# Editing an antibody Fv against a Nocardia YciI family protein

Target, a YciI family protein from Nocardia: MAYFVLKFVPHRPDFPADLSAAESSVMNEHFAYWQKCLQDRIAVVYGPVGDPGGVWGLAVVEVGTLADAHALRDRDPVVVGDLGVTEVYPMLNALVR

Starting Fv: VH: EVKLLESGPGLVQPSQTLSLTCTVSGFSITKRKVSWVRQPPGKGLEWIAAIYGPEDIDYNSALKSRLSINRDTSKSQVFLKMNSLQTEDTAIYFCTRAGSSAVLAYWGPGTMVTVSS VL: DIQMTQSPPSLSASLGDKVTITCQASQDVFALLAWYQQKPGKAPRQLIRYIFMLDLGTPSRFSGSGSGRDFSFSISNVASEDIASYYCLQYQQPTTFGAGTKLEIK

The binder's heavy and light chains are called HC and LC, and numbering is sequential along each chain. Every structure and binding effect described here is a computational prediction, with no measurement behind it.

The site runs from a target loop, Arg12 to Ser20, into a helical stretch bearing Ala21, Ser24 and Phe31. HC works mainly on the loop. HC Arg32 forms a salt bridge with target Asp14, while HC Lys33 lies against target Asp18 and hydrogen-bonds to the Leu19 backbone. LC covers target Pro16 and Ala17, parts of the helical stretch, and the outlying Gly50 and Val55.

## The helical face and the Asp14 loop

Swapping in HC S101N and LC Q92F is predicted to make the Fv a stronger binder. LC Gln92 only grazes the helical face, whereas Phe92 packs against target Ser24, Met27 and Asn28 and hydrogen-bonds to Ser24 through its backbone. HC Asn101 merely brushes target Pro52, where serine has no steady contact. Packing fades between HC Val103 and target Ala17, and between LC Gln93 and target Ser24. Burial of the new ring is the likelier source of the gain, though neither edit is tested alone. Both carry forward as the current lead.

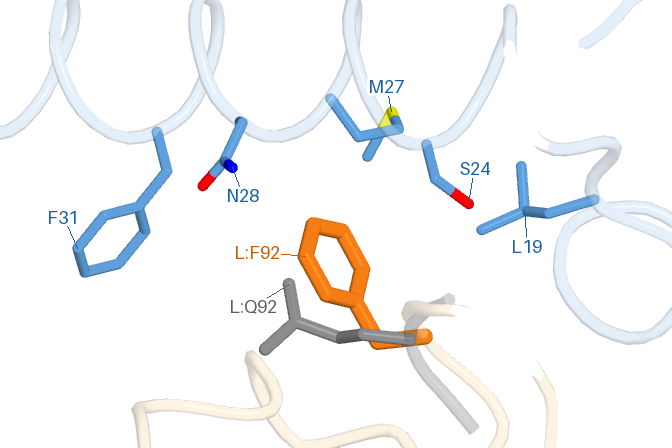
LC Q92F beside target Ser24, Met27 and Asn28, with the old side chain gray, the new one orange and target residues blue. Only one of the repeated predictions is pictured each time, with dashes for its possible hydrogen bonds; the discussion ignores those that don't recur across predictions.

Judged against the current lead, LC F30D with LC L32F confers diminished predicted binding. LC Phe32 keeps the leucine's contact with target Pro16 and also reaches Met27. LC Asp30 still meets target Phe31, but offers a carboxylate in place of an aromatic ring. The cost of holding a charge against that nonpolar surface may outweigh the added packing. Both edits are dropped.

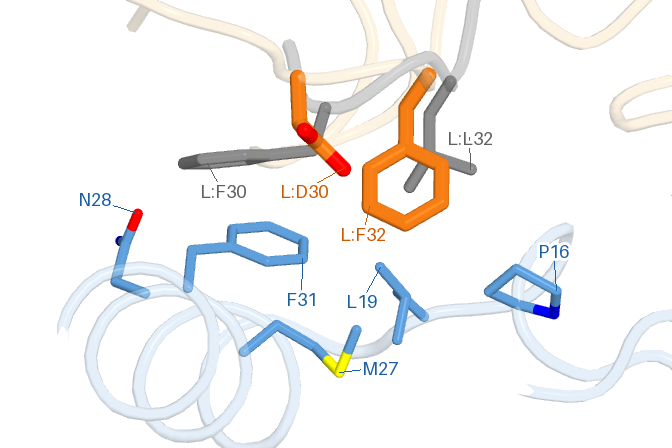
LC F30D and L32F near target Pro16, Met27 and Phe31.

HC G99D with LC F92D makes modelled binding far weaker. The variant has no reliable placement on the target, so only the old contacts can guide interpretation. LC Asp92 gives up the ring that covers the helical face, and HC Asp99 puts a negative charge where glycine sits close to target Asp14. Either could be responsible, and neither is kept.

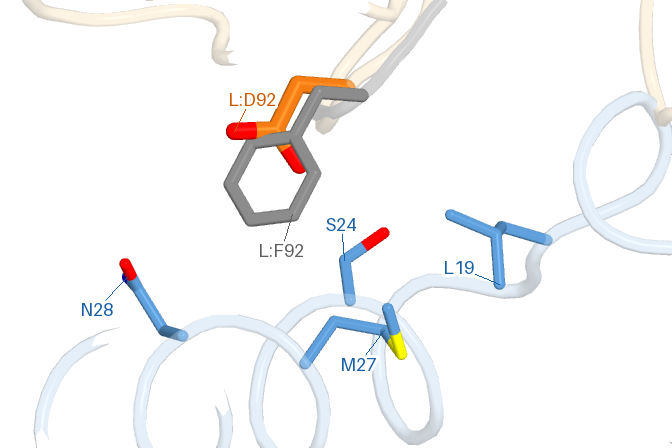
LC F92D, laid onto the current lead's pose, with target Ser24, Met27 and Asn28.

The computed outcome of HC R97D with HC V103P is a more stable complex. HC Arg97 skims target Asp14, while Asp97 has no lasting contact, and HC Pro103 touches target Ala17 as lightly as valine does. Elsewhere, the HC Asn101 backbone gains a hydrogen bond to target Asp14, LC Phe92 reaches target Leu19, and the HC Arg32 salt bridge disappears. The edited residues' own contacts do not explain the gain, which may come from a reshaped or stiffer CDR-H3. Both edits join the current lead.

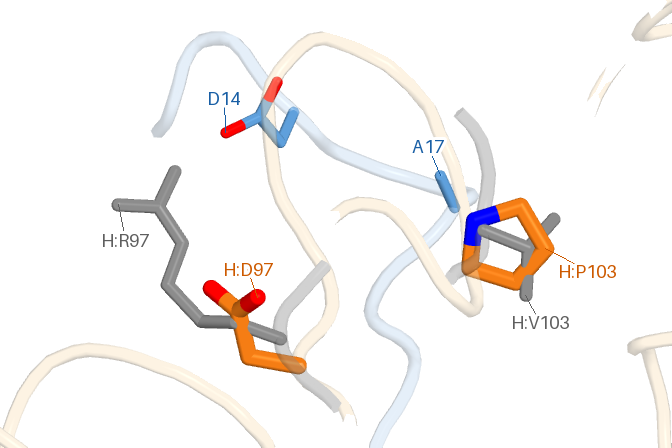
HC R97D and V103P with target Asp14 and Ala17.

## Along the loop from Asp14 to Ser20

Swapping in HC P103F and LC Y50M is expected to leave a much weaker binder, and no convincing bound arrangement emerges. In the current lead, LC Tyr50 rests on target Pro16 and Val55. Aromatic rings stack well on proline, and flexible methionine may be a poor substitute. HC Phe103 also adds bulk and removes a backbone constraint. The current lead stands.

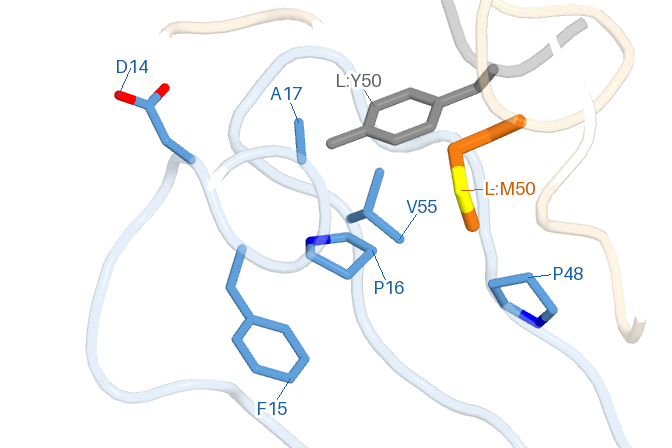
LC Y50M with target Pro16, Pro48 and Val55.

Compared with the current lead, HC N101H confers essentially no change in predicted binding. His101 keeps the backbone hydrogen bond to target Asp14 and adds one from its side chain, while HC Tyr52 replaces HC Lys33 in packing against target Asp18. The added bond may do little more than replace bonds to water. HC Asn101 stays.

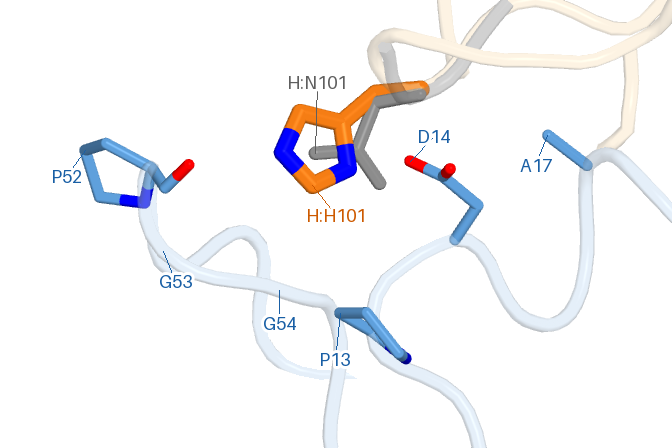
HC N101H near target Pro13, Asp14 and Pro52.

HC K33F with HC D56N makes predicted binding far weaker, and the Fv cannot be placed with confidence. HC Lys33 offers a positive charge beside target Asp18 and a hydrogen bond to the Leu19 backbone, and a phenyl ring supplies neither. HC D56N, which neutralizes a residue lying against target Ser20, looks milder, but its share is unknown. Neither edit is retained.

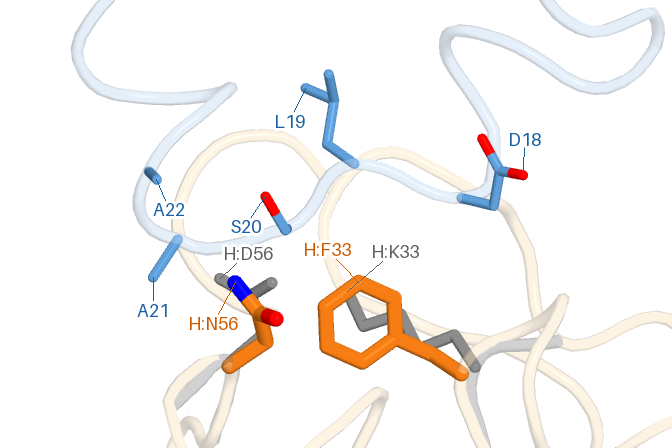
HC K33F and D56N, laid onto the current lead's pose, with target Asp18, Leu19 and Ser20.

The modelled outcome of HC K33F with LC F30V is a greatly destabilized complex, again without a trustworthy pose. The lysine's interactions are forfeited as before, and LC position 30 loses the ring that meets target Phe31. The repeated result casts suspicion on K33F without isolating it. The variant is set aside.

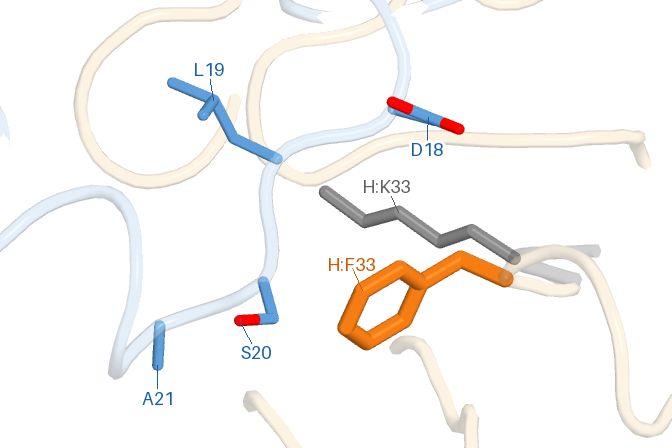
HC K33F, laid onto the current lead's pose, with target Asp18 through Ala21.

Swapping in HC N101I and HC P103G is predicted to leave a far weaker binder whose position on the target is uncertain. HC Asn101 bonds to target Asp14 through its backbone, which isoleucine could do in principle, and HC Pro103 hardly meets target Ala17. A branched residue and a flexible glycine may instead disturb the shape of CDR-H3. The current lead is unchanged.

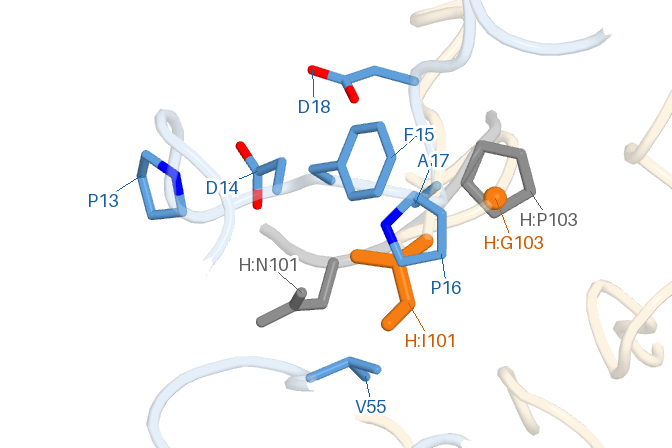
HC N101I and P103G, laid onto the current lead's pose, with target Asp14, Pro16 and Ala17.

Judged against the current lead, HC K33I with HC G99R confers sharply diminished computed binding, with no dependable pose. The HC Ile33 side chain cannot replace the lysine's hydrogen bond to target Leu19. HC Arg99 might seem a good partner for target Asp14, but it may not fit where glycine does. Both edits are discarded.

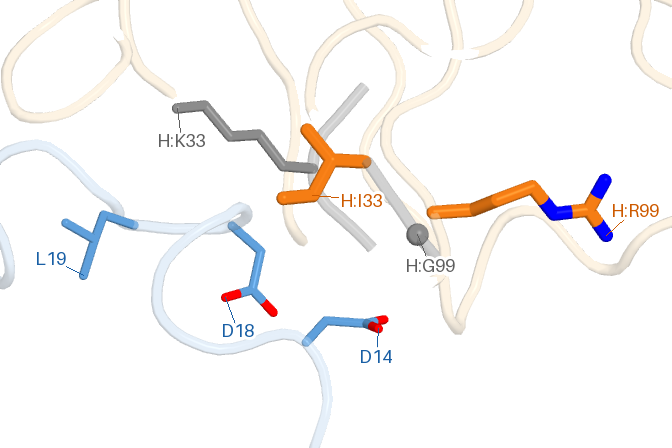
HC K33I and G99R with target Asp14, Asp18 and Leu19.

## Around target Met27 and Phe31

LC Y50R with LC F92L makes predicted binding much weaker, and the new contacts cannot be read reliably. Arg50 puts a charge where tyrosine covers the nonpolar target residues Pro16 and Val55. Leu92 stays hydrophobic but is smaller than the ring spanning target Leu19, Ser24, Met27, Asn28 and Phe31. Both aromatic losses may contribute, and the current lead keeps both rings.

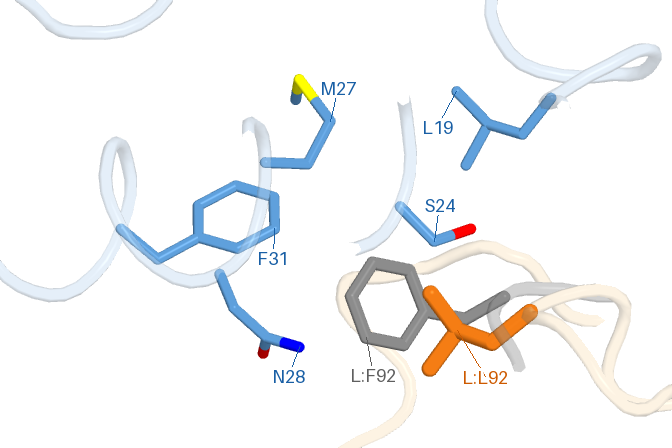
LC F92L, laid onto the current lead's pose, with target Leu19, Met27 and Phe31.

The predicted outcome of LC L32I with LC F92I is a less stable complex. Ile32 meets target Pro16 as leucine does. Ile92 keeps the backbone bond to target Ser24 and the packing on Met27 and Phe31, but no longer packs against Leu19, Ser24 or Asn28. HC Tyr52 also loses its packing on target Arg12, and HC Asn101 its bond to target Asp14. Hydrophobicity without the ring's breadth appears insufficient, and the variant is dropped.

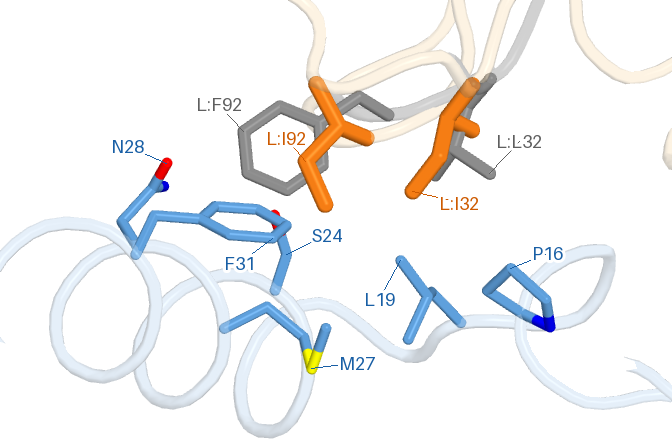
LC L32I and F92I with target Pro16, Ser24, Met27 and Phe31.

Swapping in HC S100H and LC F92S leaves a far weaker binder in the model. HC His100 preserves the serine's backbone bond to target Asp14, but LC Ser92 holds none of the phenylalanine's contacts. A new hydrogen bond from HC Asp56 to the target Ala22 backbone does not compensate. The uncovered helical face is the more plausible cause, and neither edit advances.

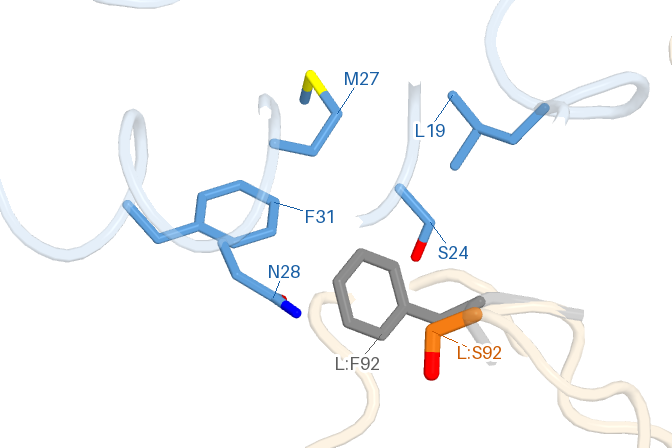
LC F92S with target Ser24, Met27 and Asn28.

Relative to the current lead, LC A31F confers improved predicted binding. LC Ala31 makes no steady contact, whereas the phenylalanine reaches target Pro16, Phe31, Pro48 and Val55. These loop, helix and strand residues form a nonpolar patch that alanine seems too short to cover. As the only edit in this variant, A31F earns the credit, and it enters the current lead.

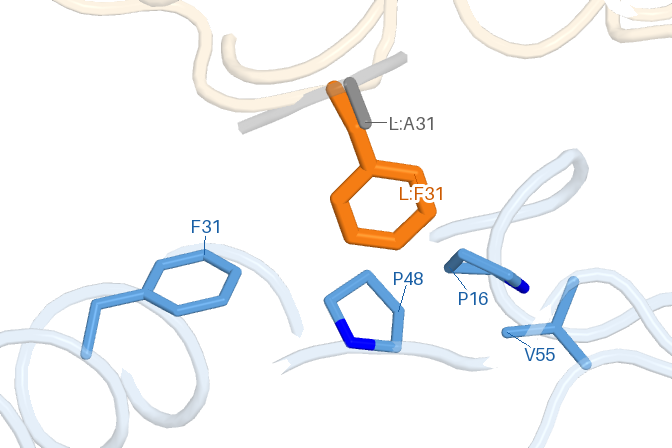
LC A31F with target Pro16, Phe31, Pro48 and Val55.

## Asp14 and the loop-to-helix junction

HC G99A makes computed binding about the same. Alanine, like glycine, only brushes target Asp14, so a methyl group appears to be tolerated without adding anything useful. HC Gly99 remains.

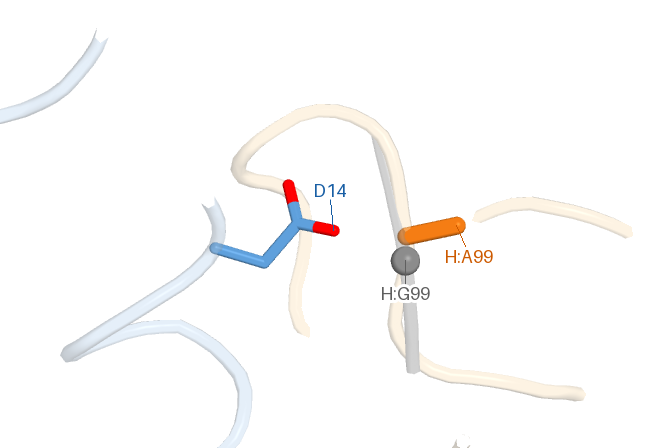
HC G99A beside target Asp14.

The expected outcome of HC D58V with LC F92H is a destabilized complex. HC Val58 packs against target Ala21, which the aspartate scarcely reaches. LC His92 hydrogen-bonds to target Asn28, but gives up the phenylalanine's packing there and its backbone bond to Ser24. LC Gln93 picks up packing on target Ala21 and a backbone bond to Ser24. Despite these additions, a smaller, polar ring may suit the helical face less well, and removing the HC charge could also matter. The current lead holds.

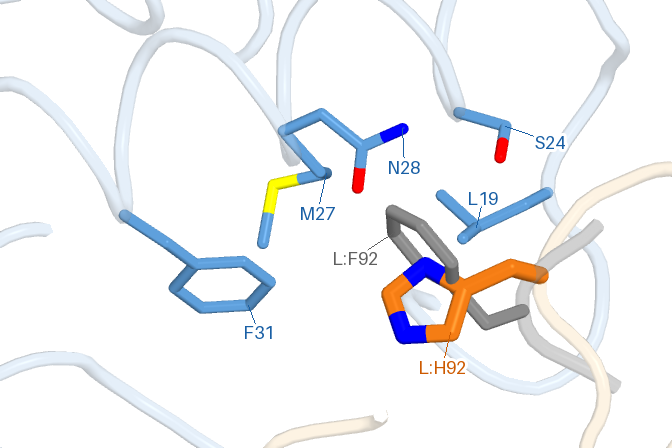
LC F92H with target Ser24, Met27 and Asn28.

Swapping in LC Q93H and LC T95Y is predicted to give a stronger binder. Where LC Gln93 only skims target Ser24, His93 settles against Ser20, Ala21 and Ser24 and hydrogen-bonds to the Ala21 backbone. LC Tyr95 bonds to the target Ala17 backbone, whereas threonine has no steady contact. HC Asn101 gains bonds to the target backbone at Pro13 and Phe15, and LC Phe92 regains packing on target Met27.

In exchange, HC Tyr52 loses its hydrogen bond to target Arg12, HC Ala98 its packing on target Asp18, and LC Phe92 its backbone bond to target Ser24. Polar rings that reach exposed backbone plausibly tip the balance, though the two edits cannot be separated. Both carry forward.

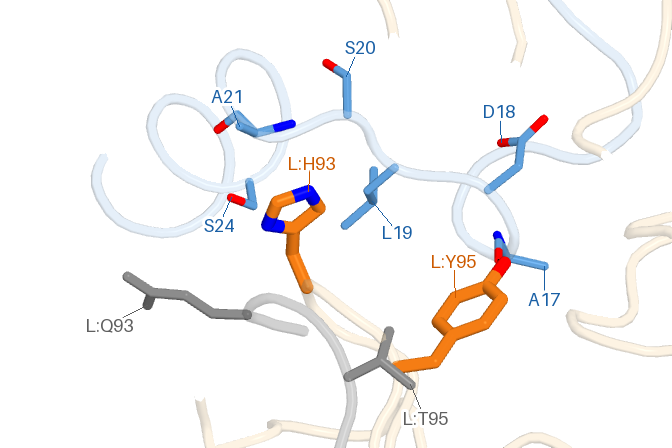
LC Q93H and T95Y with target Ala17, Ser20, Ala21 and Ser24.

## The whole interface

The best design carries HC R97D, S101N and V103P with LC A31F, Q92F, Q93H and T95Y. It is predicted to bind far better than the starting Fv, and its interface is modelled with confidence.

Final Fv: VH: EVKLLESGPGLVQPSQTLSLTCTVSGFSITKRKVSWVRQPPGKGLEWIAAIYGPEDIDYNSALKSRLSINRDTSKSQVFLKMNSLQTEDTAIYFCTDAGSNAPLAYWGPGTMVTVSS VL: DIQMTQSPPSLSASLGDKVTITCQASQDVFFLLAWYQQKPGKAPRQLIRYIFMLDLGTPSRFSGSGSGRDFSFSISNVASEDIASYYCLQYFHPYTFGAGTKLEIK

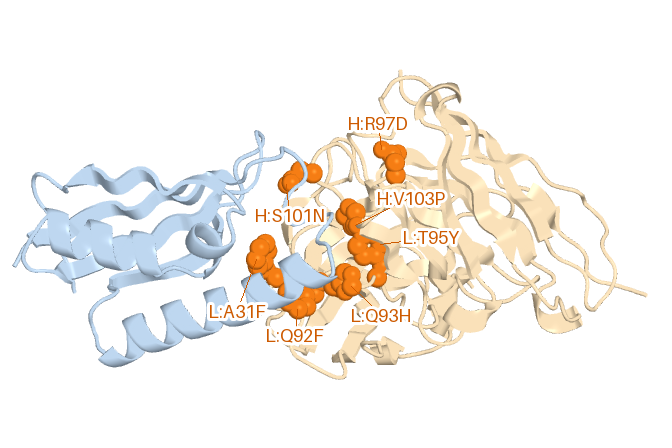
The final complex, with the target pale blue, the binder pale orange and side chains that differ from the start as orange spheres.

The predictions favor aromatic cover over the target's nonpolar surfaces. That means phenylalanine at LC 92 on the helical face and at LC 31 on the patch around target Pro16, with LC Phe30 and Tyr50 retained alongside.

Along the target loop and into the helical stretch, they favor side chains that hydrogen-bond to backbone: HC Lys33, HC Asn101, LC His93 and LC Tyr95. CDR-H3 does well with Asp97 and Pro103 together, a small residue at 99, and its own backbone presented to target Asp14. The starting salt bridge to Asp14 appears dispensable.

The changes to avoid are smaller or polar residues at LC 92, charges against the nonpolar patches, hydrophobic replacements for HC Lys33, charged residues at HC 99, and phenylalanine or glycine at HC 103. Each of these warnings is an inference from paired edits, while the predicted gain from LC Phe31 rests on that edit alone.